The target is a bacterial protein annotated as a uroporphyrin-III C-methyltransferase. Its site combines a helical face, rich in alanine and charged residues, with the N-terminal strand and the C-terminal tail.

Target sequence: MALRVKRVYEEPGEDDGYRVLVDRVWPRGLSRERARLSEWRKELAPSGELRKWFGHRPERWEEFKERYRRELEESGGLEGLRELARRAERENVTLLFGAKDAEHNNARALAEFAAGGEP

The binder is a nanobody, starting from this sequence: QVQLVESGGALVQPGGSLRLSCAASGFTFSNSNMRWYRQAPGKEREWVAGIITALDIISYEDSVKGRFTISRDDARNTVYLQMNSLKPEDTAVYYCAKGALRGGILSPDYWGQGTQVTVSS

Structure prediction before any mutation:
Amino acid sequence: MALRVKRVYEEPGEDDGYRVLVDRVWPRGLSRERARLSEWRKELAPSGELRKWFGHRPERWEEFKERYRRELEESGGLEGLRELARRAERENVTLLFGAKDAEHNNARALAEFAAGGEP
Amino acid sequence: QVQLVESGGALVQPGGSLRLSCAASGFTFSNSNMRWYRQAPGKEREWVAGIITALDIISYEDSVKGRFTISRDDARNTVYLQMNSLKPEDTAVYYCAKGALRGGILSPDYWGQGTQVTVSS
Repeated sequence: MALRVKRVYEEPGEDDGYRVLVDRVWPRGLSRERARLSEWRKELAPSGELRKWFGHRPERWEEFKERYRRELEESGGLEGLRELARRAERENVTLLFGAKDAEHNNARALAEFAAGGEP
Repeated sequence: QVQLVESGGALVQPGGSLRLSCAASGFTFSNSNMRWYRQAPGKEREWVAGIITALDIISYEDSVKGRFTISRDDARNTVYLQMNSLKPEDTAVYYCAKGALRGGILSPDYWGQGTQVTVSS
């Protein structure tokens, strides 16, 4: 019973539980059969504009999270994250992302929003 | 260091009520996700209720909905579990737990020692 973060290109595992892609665009080079998604939640992804602005620049990570949180609040997408977090109390939920940086990506940001200020 | 101390467990009759407390220290309580678990003899520990503070969510396991209420008091660094309409199947050691995000996994990470609740006719 955990909220997990995993790169979508890694092999699916039994401990993944409910597998949710949180990217806006389908992962390059990956078939739907191989992805084994339970759900694709584009509304949880950052806007294309925010993603481009971030540009894989870790020094922008804190501002990226702040702006991403704000986008979710304005769009109503935060309710989608609440649904997944509630589900994660009872079964494993895995947020999937395509980016190469495992520490600075949209799925990691969503997990941090759910964790709040916990160390 | 993180410490969680449960109290309030007792022997009660079916239909009775109890309020459990979990006093917390060693971390910033107001931002934390807090949970109650229980473990009956010979069974695995199971989730009962939780507060996901950052998302303003309170949730309950199906068998306790409407009977149990989780709450928190930030001034006292304490989380509570009000248990009403208690049943023999609620008999267990009740544990308070704190969530943490480690290695891309948000899950319970710190536990109290537990408090015994016994519901017996």

Numbering runs sequentially along each chain and follows no antibody scheme. All structures and effects on binding are computed estimates, untested by experiment.

At the start, binder CDR3 pairs with the target's strand through the backbones of G104 and L106. CDR2 lies against the helices, binder R35 forms a salt bridge with target E89, and N33 in CDR1 hydrogen-bonds to the backbone of target A114.

The first mutant, S to D at position 59 with L to Q at position 101, is predicted to weaken affinity. In CDR2, D59 gains a salt bridge to target R90. In CDR3, however, Q101 only grazes the surface where leucine rested against target A111, E112 and A115. The lost nonpolar contact may outweigh the new charge pair.

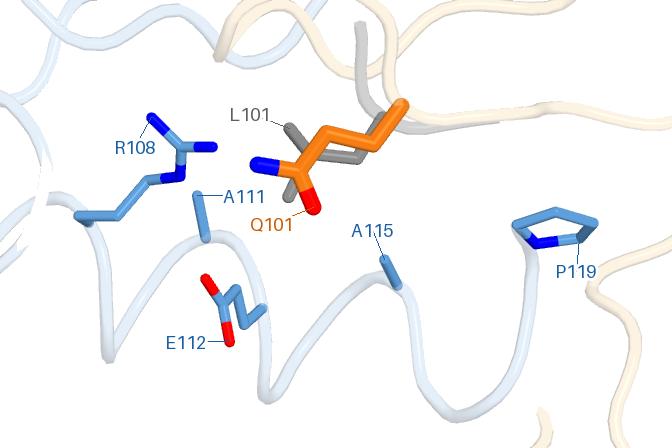
L to Q at position 101 beside target A111, E112 and A115, with the old side chain gray, the new one orange and target residues blue. Throughout, dashed lines are the polar contacts of just the one model drawn; the text follows the consensus of the predictions, so the two can differ.

It seems from the model that I to R at position 52, with S to T at position 107, is very unfavorable to binding. Binder I52 lay against target A85 and E89, and binder S107 against target A2. No reliable pose emerges. Arginine may be too long for that spot despite the nearby glutamate, though either mutation could be responsible.

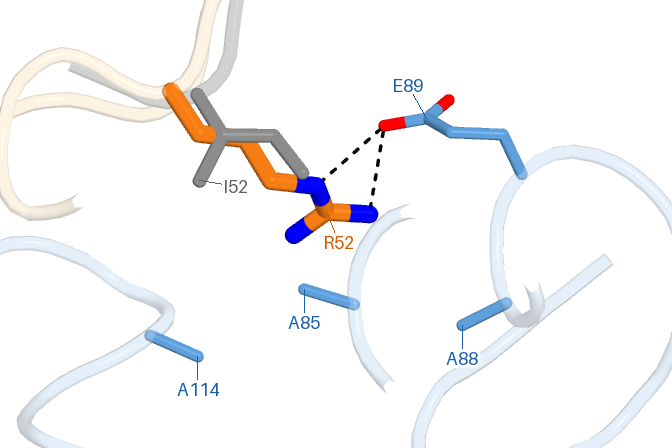
I to R at position 52, near target A85, A88 and E89.

After N to H at position 33 and L to H at position 101, the binder is expected to show a large loss in affinity. Binder H101 keeps leucine's partners, whereas H33 loses the hydrogen bonds to target A114 and E118, making position 33 the likelier cause. Binder I105 also comes away from target R4.

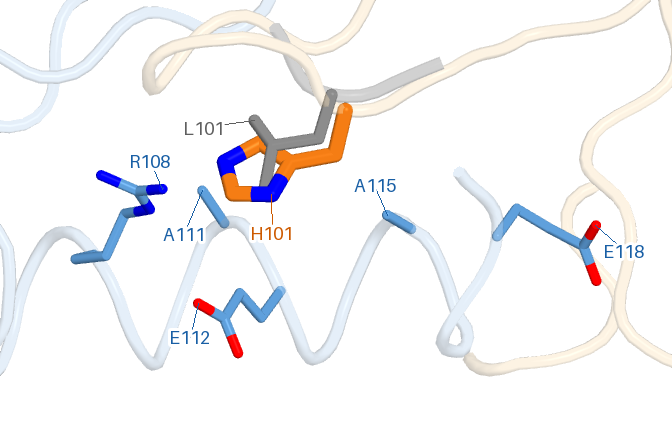
L to H at position 101, near target A111, E112 and A115.

Pairing N to Q at position 33 with L to Y at position 106 greatly weakens predicted affinity, and leaves the pose uncertain. Binder L106 had nestled among target L3, A114 and A115. Tyrosine may crowd that space, while the longer glutamine may misplace the amide that bonded to target A114.

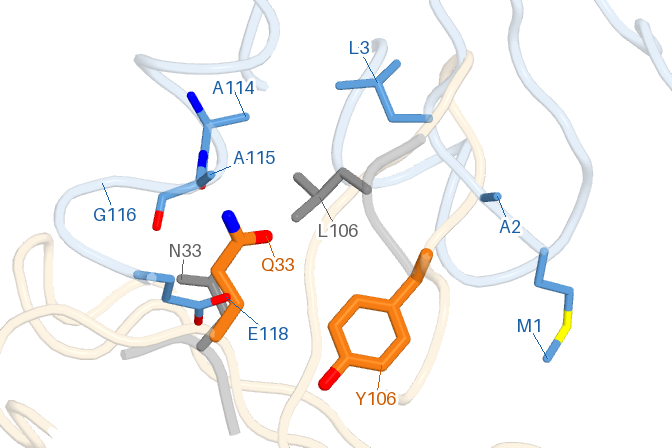
L to Y at position 106 and N to Q at position 33, laid onto the lead's pose near target L3, A114 and A115.

L to F at position 101 with L to N at position 106 appears very unfavorable to modelled binding. Both leucines touched target A115, and the mutant has no dependable placement. Polar asparagine is plausibly a poor substitute beside the target's leucine and alanines.

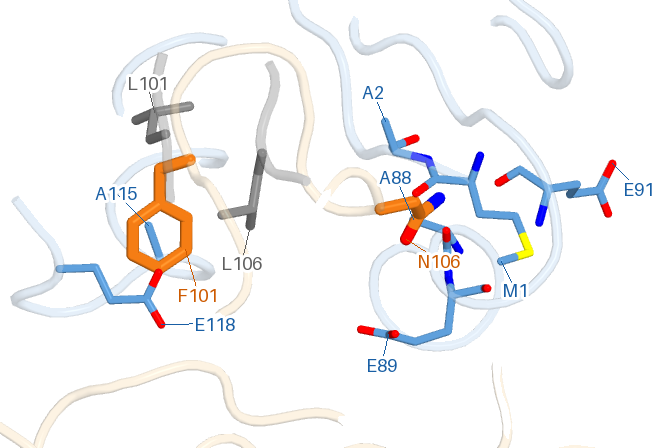
L to N at position 106 and L to F at position 101, laid onto the lead's pose near target M1, A2 and A115.

With N to R at position 33 and L to W at position 106, a steep drop in affinity is expected. There is no trustworthy complex to inspect, but both original residues met target A114, where two much larger side chains may find too little room.

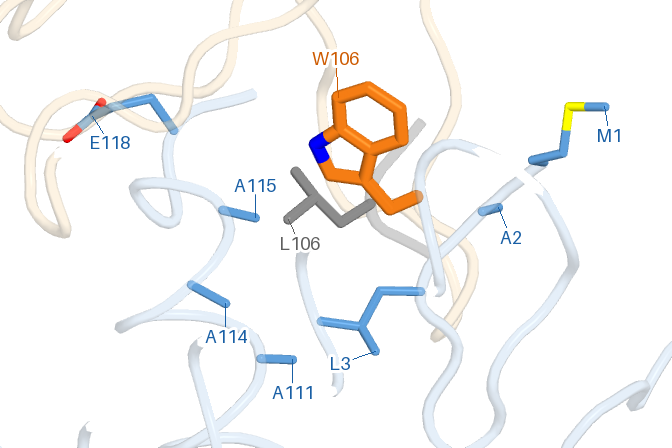
L to W at position 106, near target L3, A114 and A115.

Combining A to K at position 100 with L to S at position 106 sharply lowers predicted affinity, again without a settled pose. Binder A100 bonded to target E118 through its backbone, which needs no long side chain. Serine probably leaves bare the nonpolar patch that binder L106 covered.

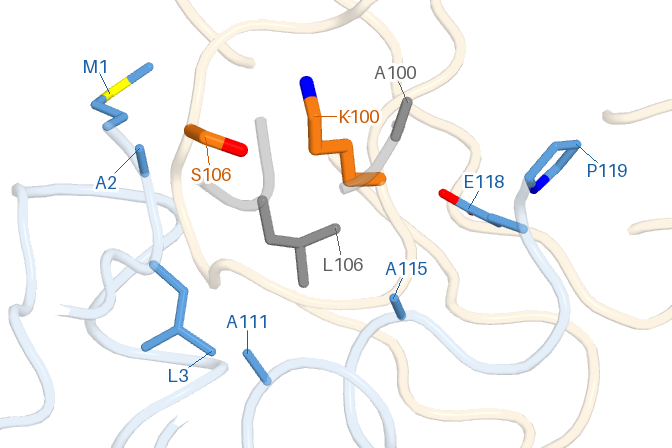
L to S at position 106 and A to K at position 100, laid onto the lead's pose near target L3, A115 and E118.

N to E at position 33 with A to R at position 100 is computed to be highly unfavorable to binding. Both old residues made backbone hydrogen bonds to target E118. A new glutamate might repel that acid, but the pose is too uncertain to tell.

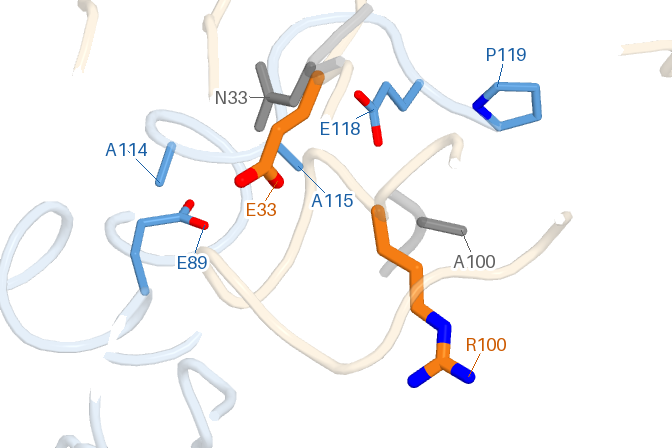
N to E at position 33 and A to R at position 100, laid onto the lead's pose near target A114 and E118.

After N to I at position 31 and P to V at position 108, the binder is expected to gain affinity, and this mutant becomes the current lead. Binder I31 only brushes the target's tail, as asparagine did, and V108 gives up proline's faint contact with target M1. Elsewhere, binder Y37 replaces W47 in hydrogen-bonding to target E89, and binder N33 settles against target A115. The direct contacts do not explain the gain, which may come from loop shape.

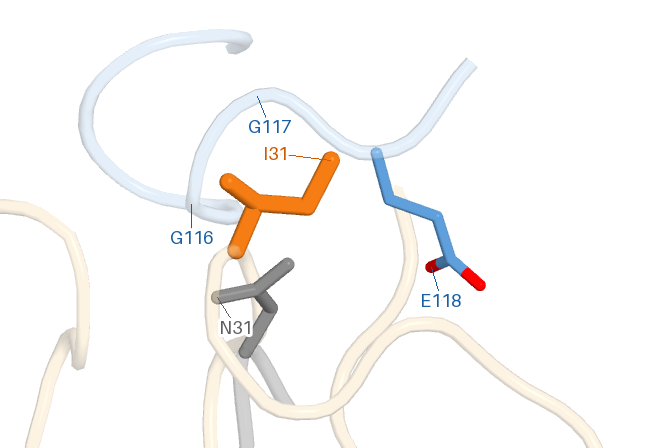
N to I at position 31, near target G116, G117 and E118.

L to W at position 106 with S to I at position 107 greatly weakens predicted affinity relative to the new lead. Binder W106 loses the backbone pairing with target L3 and merely skims target A115, while binder I107 makes no lasting contact. The pose shifts, and the salt bridge to target E89 breaks, suggesting that tryptophan cannot fit where leucine did.

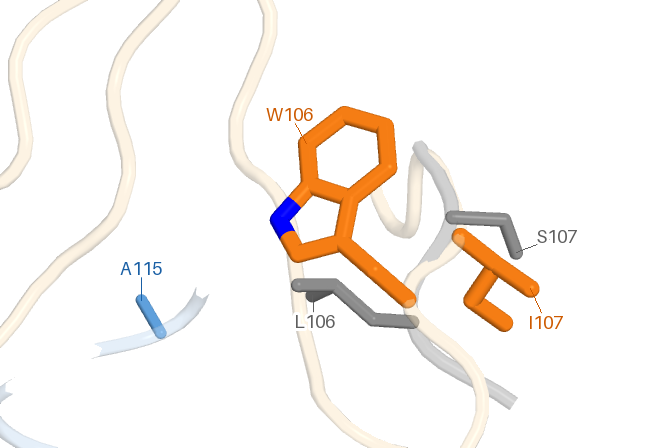
L to W at position 106 and S to I at position 107 near target A115, with the old binder laid onto the new pose.

It seems that I to P at position 31 and I to L at position 105, placed in the current lead, are unfavorable to predicted binding. Binder P31 now rests on target G116, and binder L105 retains the contact with target R4. Other contacts are traded, and no clear cause stands out.

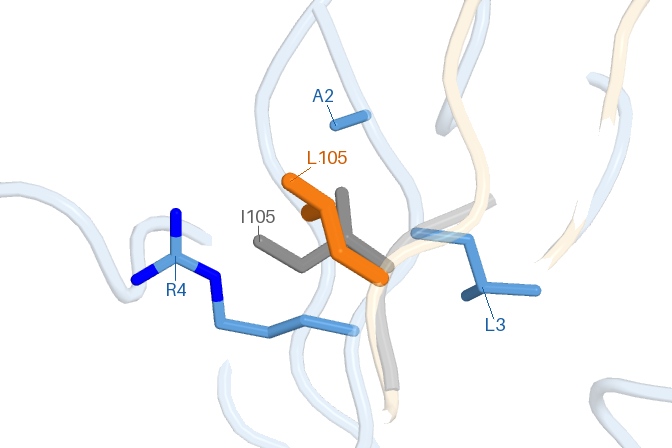
I to L at position 105, beside target A2, L3 and R4.

After N to I at position 33 and L to I at position 101, expected affinity falls far below that of the current lead. The binder adopts a different pose, with I101 moving from target R108, A111 and E112 to target M1 and A115. Isoleucine at position 33 cannot make the side-chain hydrogen bond to target A114, which may help fix the orientation.

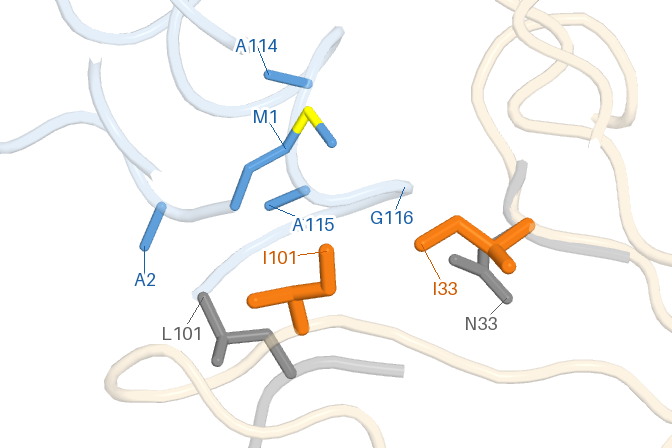
L to I at position 101 and N to I at position 33 near target M1, A115 and G116, with the old binder laid onto the new pose.

I to N at position 31 with L to F at position 101 is predicted to weaken affinity. Position 31 stays peripheral, while binder F101 keeps leucine's partners and adds target A115 and a backbone hydrogen bond to target P119. Binder Y37 loses its bond to target E89, but the contacts give no firm explanation. A side chain that touches more need not make a better design.

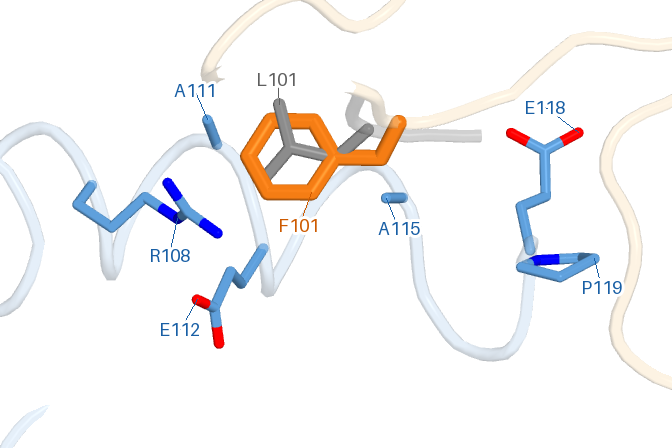
L to F at position 101, near target R108, A111, E112 and P119.

I to T at position 31 with I to V at position 105 looks unfavorable to binding in the model. Binder T31 scarcely reaches target A115, and binder V105 still lies on target R4. Since leucine at position 105 also accompanied a decline, isoleucine may fit best, although position 31 changed both times.

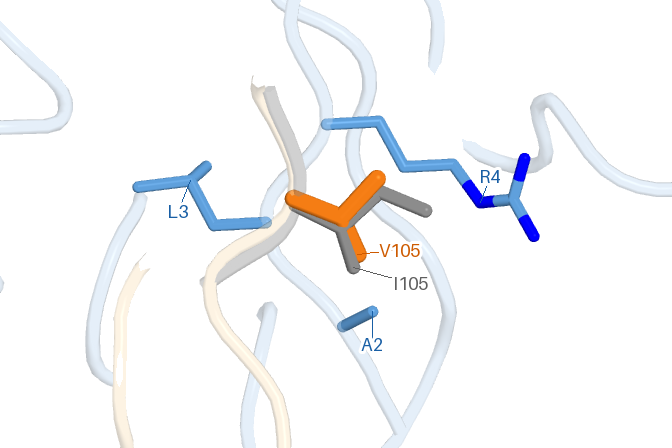
I to V at position 105, beside target A2, L3 and R4.

After I to V at position 57 and G to L at position 99, a gain in affinity is predicted, and both mutations enter the current lead. In CDR2, V57 lies against target R82 and R86, where isoleucine met target L78 and R82. Binder R35 gains a hydrogen bond to the backbone of target M1. Binder L99 has no persistent target contact, where glycine grazed target E118, so any contribution may come from stiffening CDR3.

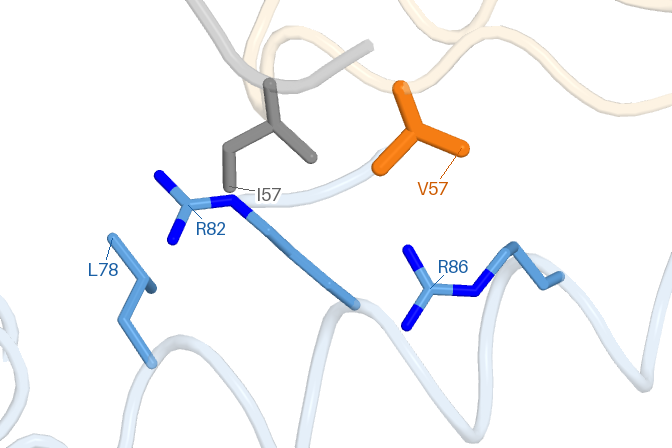
I to V at position 57, near target L78, R82 and R86.

I to N at position 31 with S to D at position 59 improves predicted affinity, and both are kept. Binder N31 remains at the rim. Binder D59 keeps serine's contact with target R86 and adds a salt bridge to target R90, which also engages binder D62 and the backbone of binder Y60. This network probably drives the gain, and it suggests that glutamine at position 101 was the liability in the first mutant.

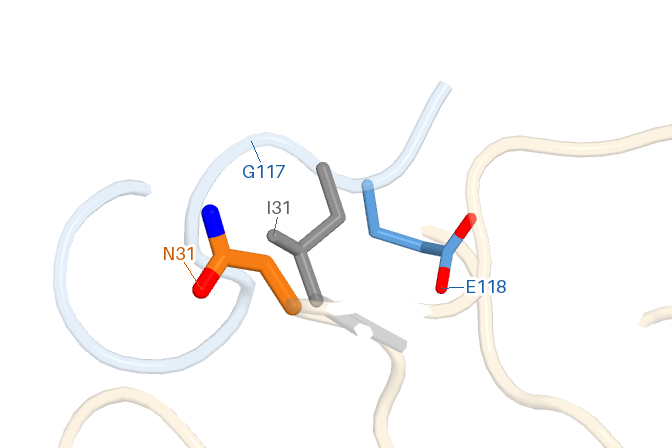
I to N at position 31, near target G117 and E118.

This mutant is the best of the series and is predicted to bind far better than the start, from which it differs by V57, D59, L99 and V108.

Final sequence: QVQLVESGGALVQPGGSLRLSCAASGFTFSNSNMRWYRQAPGKEREWVAGIITALDVIDYEDSVKGRFTISRDDARNTVYLQMNSLKPEDTAVYYCAKLALRGGILSVDYWGQGTQVTVSS

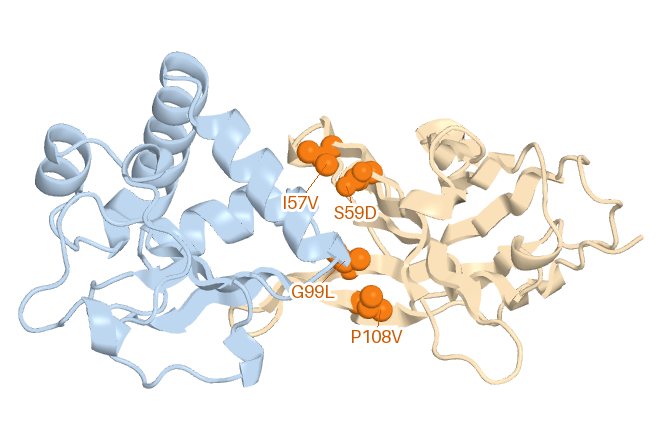
The final complex, with the target pale blue, the binder pale orange and side chains that differ from the start as orange spheres.

The predictions favor a binder whose CDR3 pairs with the backbone of target L3 and V5, with leucines at positions 101 and 106 covering the alanine-rich patch around target A115 and isoleucine at 105 against target R4. They favor a short amide at position 33, bonded to the backbone of target A114, and aliphatic residues at 52, 55 and 57 along the helices. Charge is best matched locally, with binder R35 facing target E89 and acids at 59 and 62 facing target R90. Binder L99 and V108 may help indirectly.

Because mutations came in pairs, each single preference is an inference. The clearest things to avoid are replacing binder N33 and putting an aromatic or small polar residue at position 106, since every such mutant is predicted to bind far more weakly.